The binder covered a patch of a DUF4252 domain-containing protein from the Bacteroidota/Chlorobiota group. This surface consisted of strands bearing aromatic, aliphatic and charged side chains, together with neighbouring loops and helices. The binder was a 65-residue minibinder that met it with a helix, strands and loops. All structures and binding effects described here were computed, not measured.

Target sequence: MKILSFLFLMSFFALKDSHPIFQKHQNIIQEAKDVFLYEVSEQPIASKQHKKDVEYIGDYEVLKALKITSDDAQNLKSVVLDEKNYIKDKKTCPMLGKYAIKFAKDKHYIALIVSSNTCEKVSVFSSEKSVNKQFHDLAAPNSIHQTLEKITGSSDK

Starting binder: MRALREHVVFVRSLARLERYFRAMRRFAEENGLDENDPRLYNFERDGDGWRVRFLAPDEVLAEAA

In silico complex, binder last:
Amino acid sequence: MKILSFLFLMSFFALKDSHPIFQKHQNIIQEAKDVFLYEVSEQPIASKQHKKDVEYIGDYEVLKALKITSDDAQNLKSVVLDEKNYIKDKKTCPMLGKYAIKFAKDKHYIALIVSSNTCEKVSVFSSEKSVNKQFHDLAAPNSIHQTLEKITGSSDK
Amino acid sequence: MRALREHVVFVRSLARLERYFRAMRRFAEENGLDENDPRLYNFERDGDGWRVRFLAPDEVLAEAA
Repeated sequence: MKILSFLFLMSFFALKDSHPIFQKHQNIIQEAKDVFLYEVSEQPIASKQHKKDVEYIGDYEVLKALKITSDDAQNLKSVVLDEKNYIKDKKTCPMLGKYAIKFAKDKHYIALIVSSNTCEKVSVFSSEKSVNKQFHDLAAPNSIHQTLEKITGSSDK
Repeated sequence: MRALREHVVFVRSLARLERYFRAMRRFAEENGLDENDPRLYNFERDGDGWRVRFLAPDEVLAEAA
């Protein structure tokens, strides 16, 4: 009975509480051979307004490529996959883009657009273009922003 | 390790930028070099693309290009 009850509870948790980022993207993020970090525009730019000679990750213009080490890349994987960073409550403040974290394996990638720390959110873009773009609210504070501030030397103070 | 030379290349796409970035991260790791050293490699926005500067043997340039 105890073994059966344990298996039932594990199955129940698996059905109930995976954040959408984990349901769809966990394997690509965990298995990524390359991680890239960029600074991006604050505002998204609709795809019909994209300029030919400008690079975008999803709807956000890439402003700068940032250097990260292999240790930084591993830390980013870890914090992005930490469910404690994601909250269910909806924040009403606007998303202002700041960073893009790109997780790449072969020809596939998942990119997270991470907000400034004014309103902590992420938006997800995939190399599979059928994925809907949604904002996911983050805790304040959260380890994703803390890790990015350590890597970049930025502070919100 | 072979002689290090300074290389400067201009790239216009993220895909090309990422090839140089990947090559230089691998080079630093394989040779125990400081991945954070800006003299080893850096990227700067330059007009409609990026100027990539890196200090590496010629073989690394050939692999990334």

Every step made substitutions in the binder and was compared with the template, meaning the best design up to that point.

## Step 1: S13Y/E18V/R22Y/E35D

Binder S13, in a loop, grazed target E55. On the helix, E18 lay against target F36, hydrogen-bonded to Y38 and formed a salt bridge with K102, while R22 paired with target D34. Loop residue E35 touched target T69 and hydrogen-bonded to S70.

The variant ranked far lower and could not be placed reliably. Removing the charged partners of target K102 and D34 was a plausible cause, although no substitution was isolated.

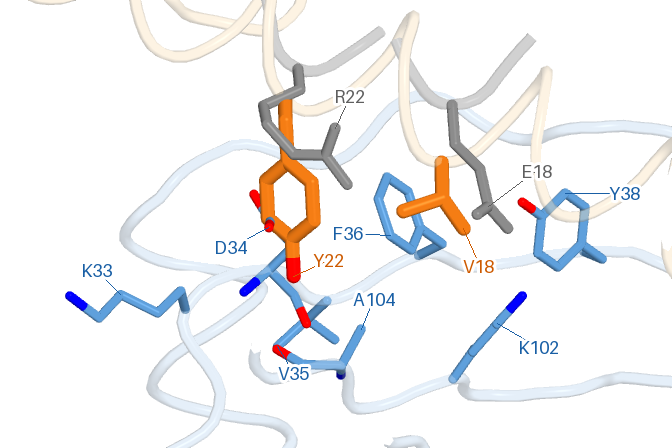
E18V and R22Y near target D34, F36, Y38 and K102, with the variant laid onto the earlier pose (old side chains gray, new ones orange, target residues blue). Only one of the repeated predictions is pictured each time, with dashes for its possible hydrogen bonds; the text counts only contacts that most of the models share.

## Step 2: L14E/E35D

Binder L14, on the helix, nestled among target Y38, E55, I57 and V62. Its substitution came with a shortening of E35, the partner of target S70.

The pair came out far behind in the prediction, with no dependable pose. A carboxylate would probably sit poorly in a largely hydrophobic pocket beside acidic E55, though E35D may have contributed.

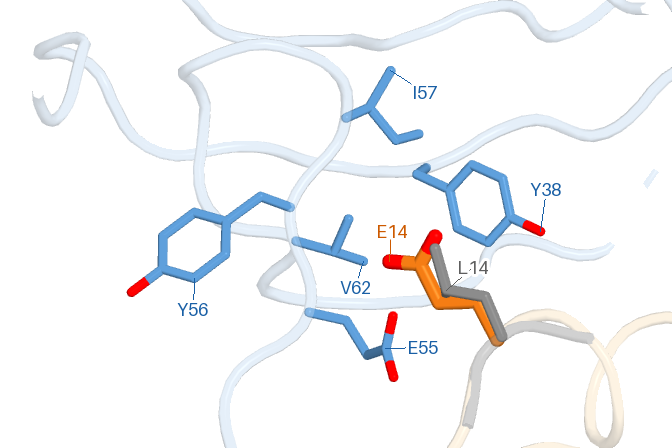
L14E among target Y38, E55, I57 and V62, with the variant laid onto the earlier pose.

## Step 3: E18V/E35H

Both binder glutamates made polar contacts, E18 with target Y38 and K102, and E35 with target S70.

This design scored far below the template, and its position was uncertain. Valine can form neither a salt bridge nor a side-chain hydrogen bond, which may explain the drop, but histidine's share was unknown.

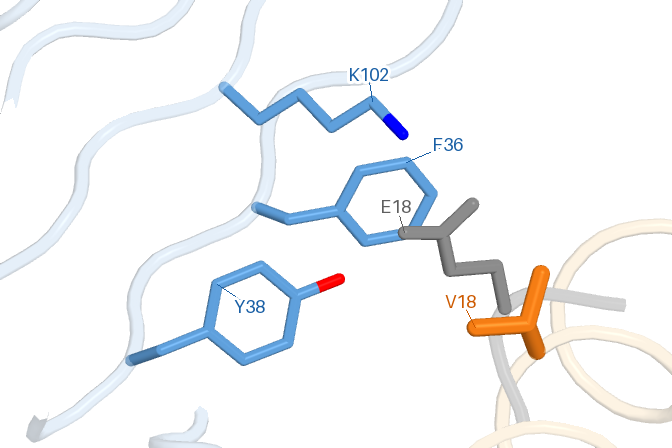
E18V beside target F36, Y38 and K102.

## Step 4: R22Y/N36H

Binder R22 formed a salt bridge with target D34, and loop residue N36 made a backbone hydrogen bond with target K67.

The modelled interaction got weaker, and no trustworthy pose emerged. Tyrosine could not offer D34 a positive charge, a possible reason that could not be separated from N36H.

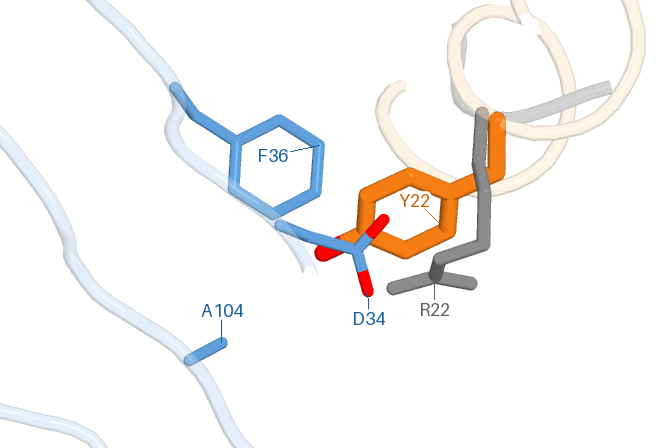
R22Y near target D34 and F36, with the variant laid onto the earlier pose.

## Step 5: Y41V

Binder Y41, on the second strand, rested against target K67 and made a backbone hydrogen bond with it.

Valine ranked lower and left the binding mode unresolved. A broad ring can cover the aliphatic stem of a lysine, and valine was probably too small to do so.

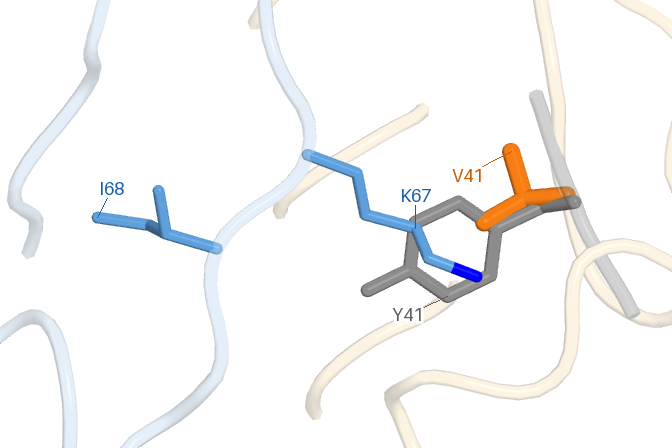
Y41V beside target K67 and I68.

## Step 6: F43V

Further along that strand, binder F43 pressed against target A65.

The substitution came out ahead in the prediction and entered the template. Valine only skimmed A65, so added contact did not explain the gain. A smaller side chain may have let the surrounding residues settle better.

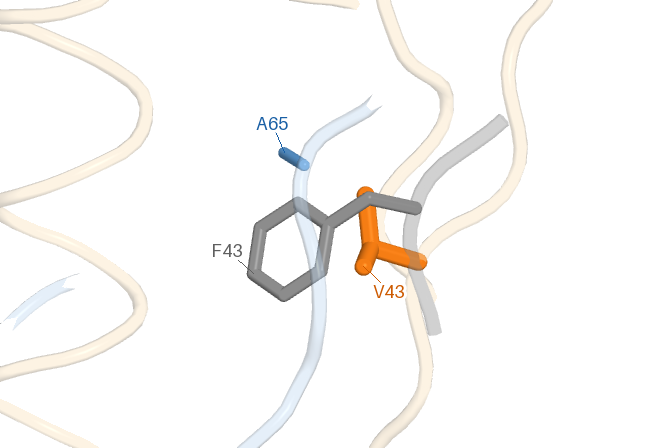
F43V next to target A65.

## Step 7: N36R

In the new template, binder N36 made only glancing contact with target K67 and T69.

With arginine the modelled interaction got stronger, and N36R was kept. R36 lay against T69 and formed a salt bridge with target D72. Its greater reach, its charge or both could have been responsible.

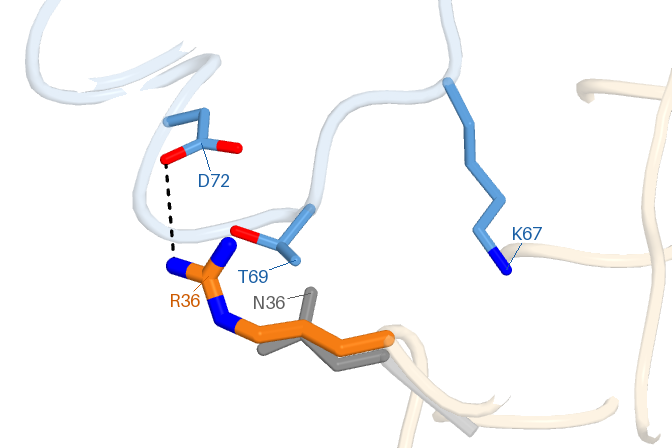
N36R with target K67, T69 and D72.

## Step 8: L14V/L17F/E35Q/Y41R

Binder L14 filled the pocket at target Y38, I57 and V62, while its helix neighbour L17 brushed Y38 and A65. E35 contacted target K67, T69 and S70, and Y41 covered K67.

The combination scored far below the template and had no reliable placement. Valine may have underfilled the pocket, and arginine brought a like charge toward K67, but the individual effects were inseparable.

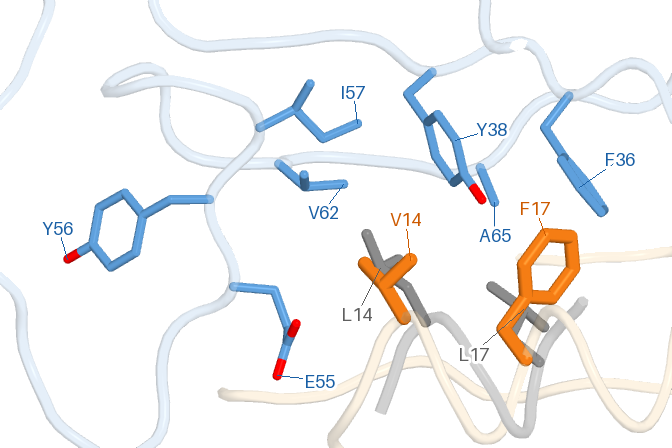
L14V and L17F near target Y38, I57, V62 and A65.

## Step 9: S13T/D48N

Binder S13 lightly touched target E55, and loop residue D48 sat close to the like charge of target D53.

This pair ranked higher and became the template. N48 touched and hydrogen-bonded to D53, whereas T13 remained marginal. Binder L14 also gained a backbone hydrogen bond with target E55, and R45 bonded to the backbone of target L63. Relief of charge repulsion was the likeliest reason, although D48N was never tested alone.

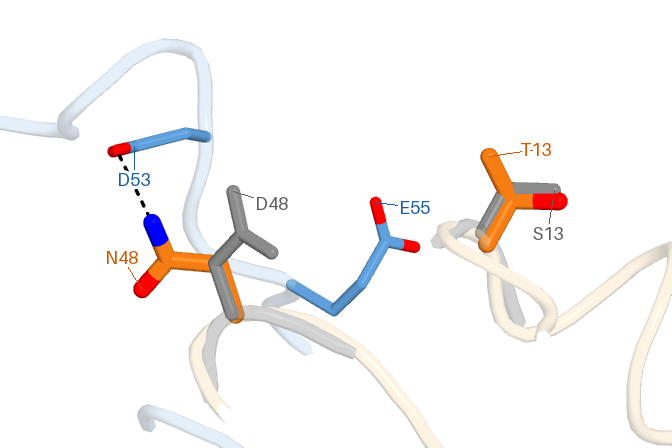
D48N and S13T with target D53 and E55.

## Step 10: L14M/E35S/Y41W/V43A

Binder L14 occupied its pocket, E35 ran along target K67, T69 and S70, Y41 lay on K67, and V43 skimmed target A65.

The variant scored above the template, and all its substitutions were carried forward. M14 and W41 kept their predecessors' contacts, while S35 and A43 hardly met the target. Binder F21 now reached target K67, R25 reached I68, and E29 bonded to the backbone of S70. Hydrogen bonds from binder D37, R45 and N48 disappeared. Shrinking E35 may have made room for the helix, but no single substitution could be credited.

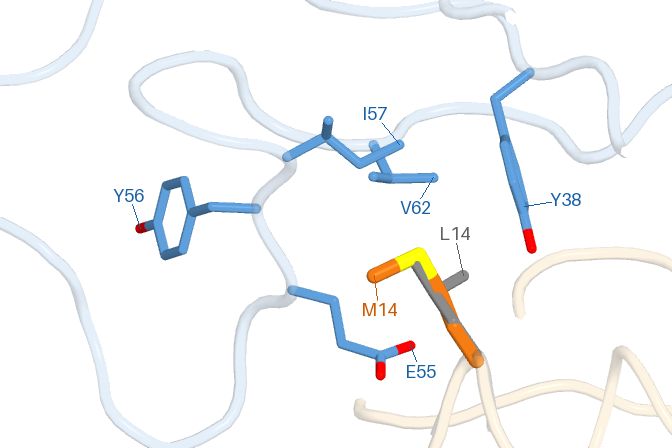
L14M among target Y38, E55, I57 and V62.

## Step 11: T13D/M14R/D37Q/A43I

Binder M14 sat among target Y38, E55, I57 and V62. T13, loop residue D37 and A43 had faint contacts with target E55, K67 and A65, respectively.

In the prediction this design fell far behind, with no settled pose. Possible costs included burying arginine among hydrophobic residues and placing aspartate near E55.

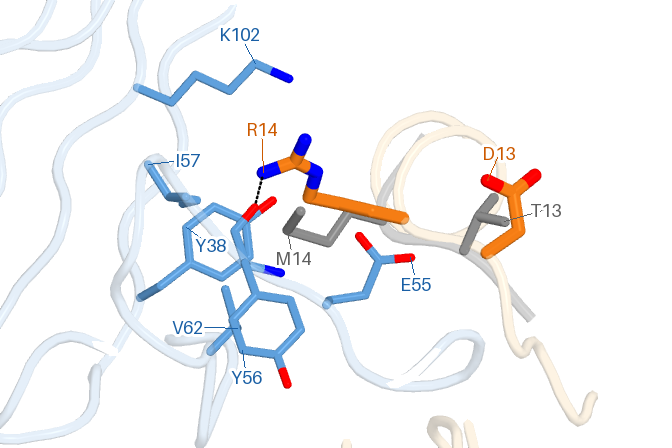
M14R and T13D near target Y38, E55, I57 and V62.

## Step 12: R25E/R36L/D37N/P38V

Binder R25, on the helix, hydrogen-bonded to the backbone of target V35 and I68. R36 stretched along target K67, I68 and T69, paired with D72 and bonded to the backbone of I151. Binder D37 and P38 grazed K67.

The modelled interaction became much weaker, and the pose was unreliable. Neither glutamate nor leucine can donate side-chain hydrogen bonds as arginine does, though the other loop changes could also have mattered.

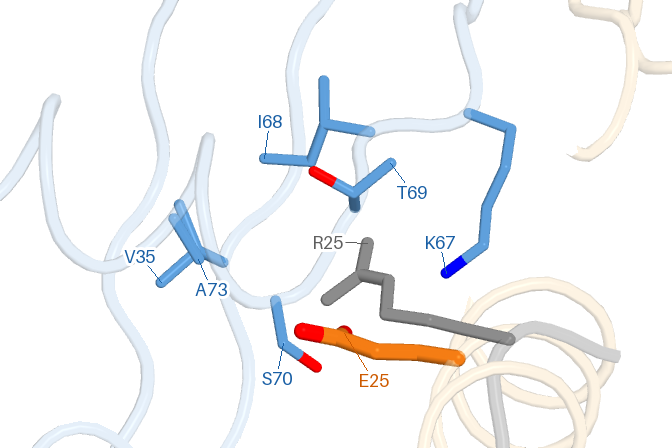
R25E near target V35, I68 and S70.

## Step 13: P38V/N42S

Binder P38 in the loop and N42 on the strand both lay at the fringe of target K67.

The pair ranked far lower. V38 had no persistent target contact, and S42 brushed target A65. Binder R25 shifted from target V35 toward K33 and D34, while E18 and F21 lost their packing against target Y38 and K67, respectively. Proline's rigidity or asparagine's hydrogen bonding may have supported the binder's shape.

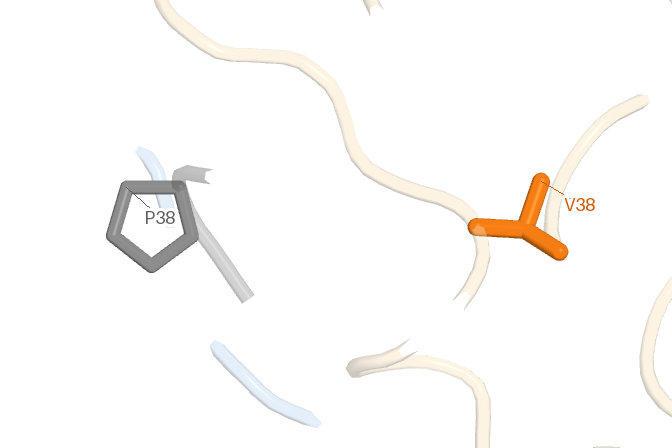
P38V, with the old binder laid onto the new pose and no target residue close enough to draw.

## Step 14: L17M

Binder L17, on the helix, only just reached target A65.

Methionine scored below the template. It packed against target Y38 and A65, but binder M14 lost packing with target E55, and R25 with target I68. The longer side chain may have nudged the helix out of place.

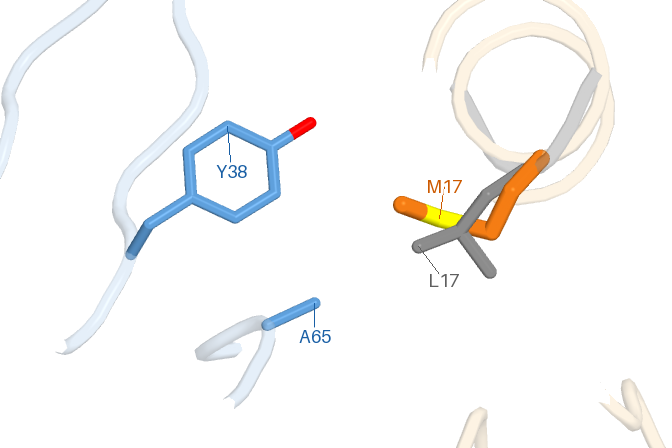
L17M between target Y38 and A65.

## Step 15: R22K

Binder R22 leaned on target D34 and formed a salt bridge with it.

Lysine came out about level in the prediction, and the template stayed unchanged. K22 preserved the salt bridge and also touched target F36, suggesting that either positive side chain could serve.

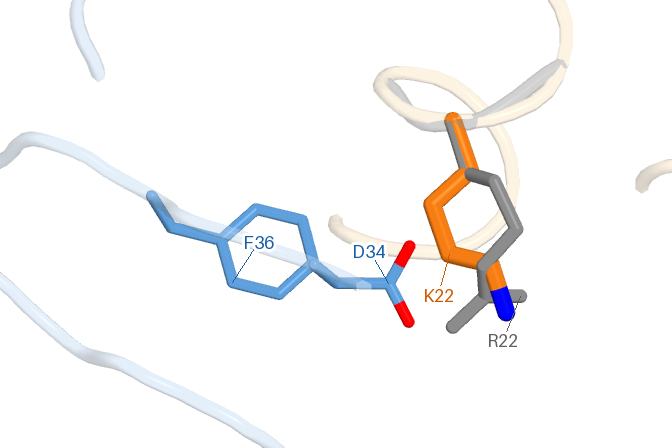
R22K with target D34 and F36.

## Step 16: R36Q

Binder R36 spanned target K67, I68 and T69 and reached out to D72 and I151.

Glutamine ranked about the same and was not adopted. It lost the links to D72 and I151, but kept the packing and added a hydrogen bond to the K67 backbone. The salt bridge therefore seemed replaceable, and a polar side chain longer than asparagine may have been what counted.

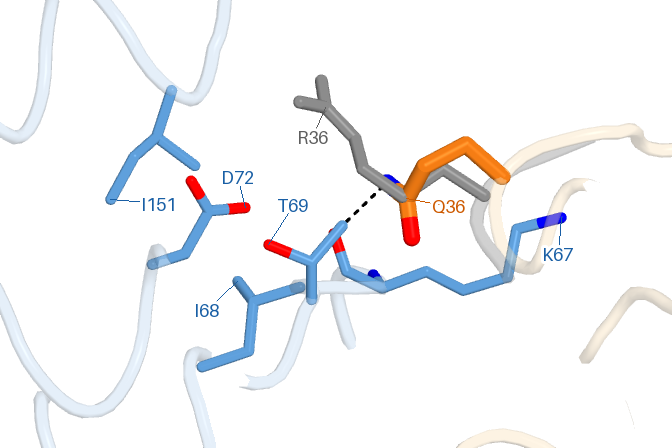
R36Q near target K67, I68, T69, D72 and I151.

## Step 17: L17F/D37N

Binder L17 and D37 had slight contacts with target A65 and K67, respectively.

This variant came out far behind in the prediction. F17 pressed on target Y38 and A65, and N37 stayed peripheral. Binder R25 gained a salt bridge with target D34, but M14 lost its backbone bond with target E55 and its packing on V62, and E18 no longer packed against Y38. As with methionine, crowding at position 17 was plausible, though D37N was not ruled out.

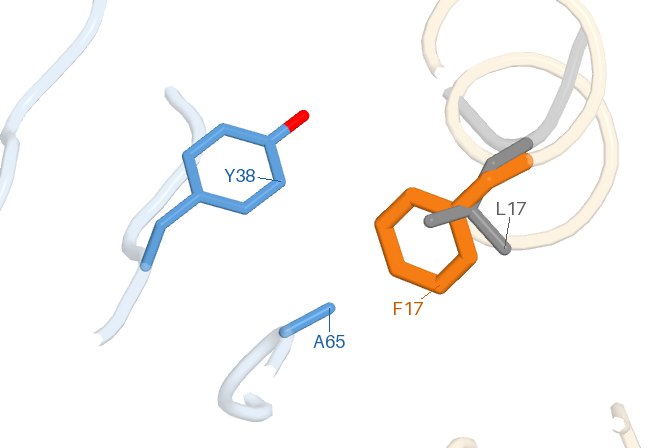
L17F between target Y38 and A65.

## Step 18: F21Y

Binder F21, on the helix, lay among target F36, A65 and K67.

Adding the hydroxyl made the modelled interaction much weaker. Y21 hydrogen-bonded to the backbone of target L66 and I68, but binder R36 lost its bond to target I151, and W50 its bond to target E55. Burying a polar group and shifting the fit may have cost more than the new bonds returned.

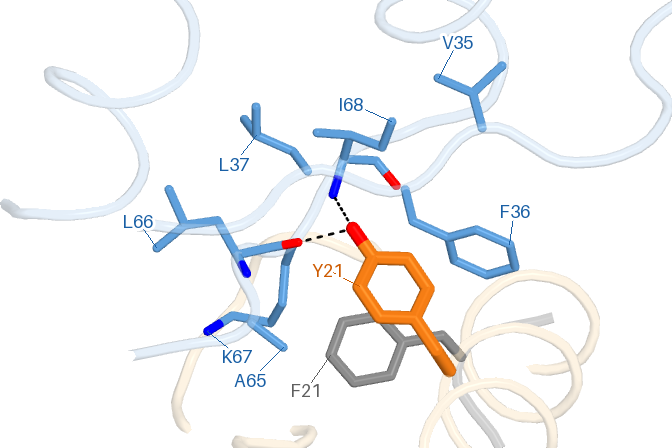
F21Y among target F36, A65, L66, K67 and I68.

## Step 19: A43I

Binder A43, on the strand, made minimal contact with target A65.

Isoleucine scored below the template. It reached target K67, and binder F21 gained contact with target L66, but R25 lost packing on target I68 and R36 its bond to target I151. Together with step 6, this suggested that bulk at position 43 disturbed the fit.

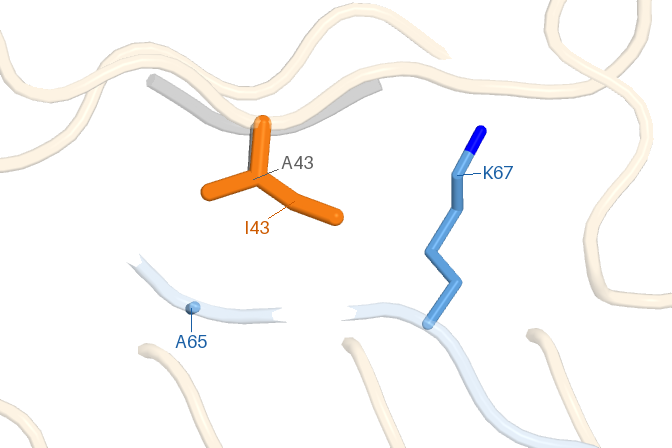
A43I near target A65 and K67.

## The final design

The best design was the template from step 10, which carried S13T/L14M/E35S/N36R/Y41W/F43A/D48N. It ranked far higher than the start, and its interface was predicted with confidence.

Final binder: MRALREHVVFVRTMARLERYFRAMRRFAEENGLDSRDPRLWNAERDGNGWRVRFLAPDEVLAEAA

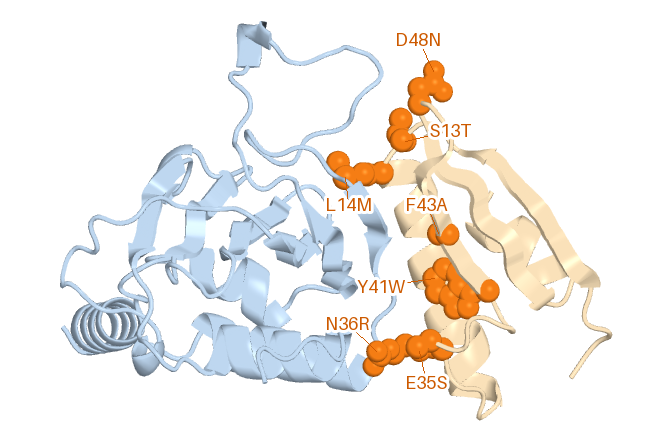
The whole final complex, with the target pale blue, the binder pale orange and side chains that differ from the start as orange spheres.

## What the target wants from a binder

The predictions favored a hydrophobic core on the binder's helix: methionine or leucine at 14 for target Y38, I57 and V62, and phenylalanine at 21 for target F36, A65 and K67. Around it, the favored design used glutamate at 18 for target Y38 and K102, arginine at 22 for D34 (lysine served equally), arginine at 25 for the V35 and I68 backbone, and glutamate at 29 for S70.

Beyond the helix, they favored arginine or glutamine at binder position 36 along target K67 to T69, a large aromatic at 41 over K67, a small residue at 43, and neutral asparagine at 48 beside target D53. Binder W50 completed the interface against target E55, V62, K64 and A65.

Single substitutions argued against tyrosine at binder position 21, methionine at 17, valine at 41 and bulk at 43. Combined ones cautioned, less firmly, against charge at 14, removing the charges at 18, 22 and 25, and altering P38 or N42. In these predictions, extra contacts at one position often came at the expense of the fit elsewhere.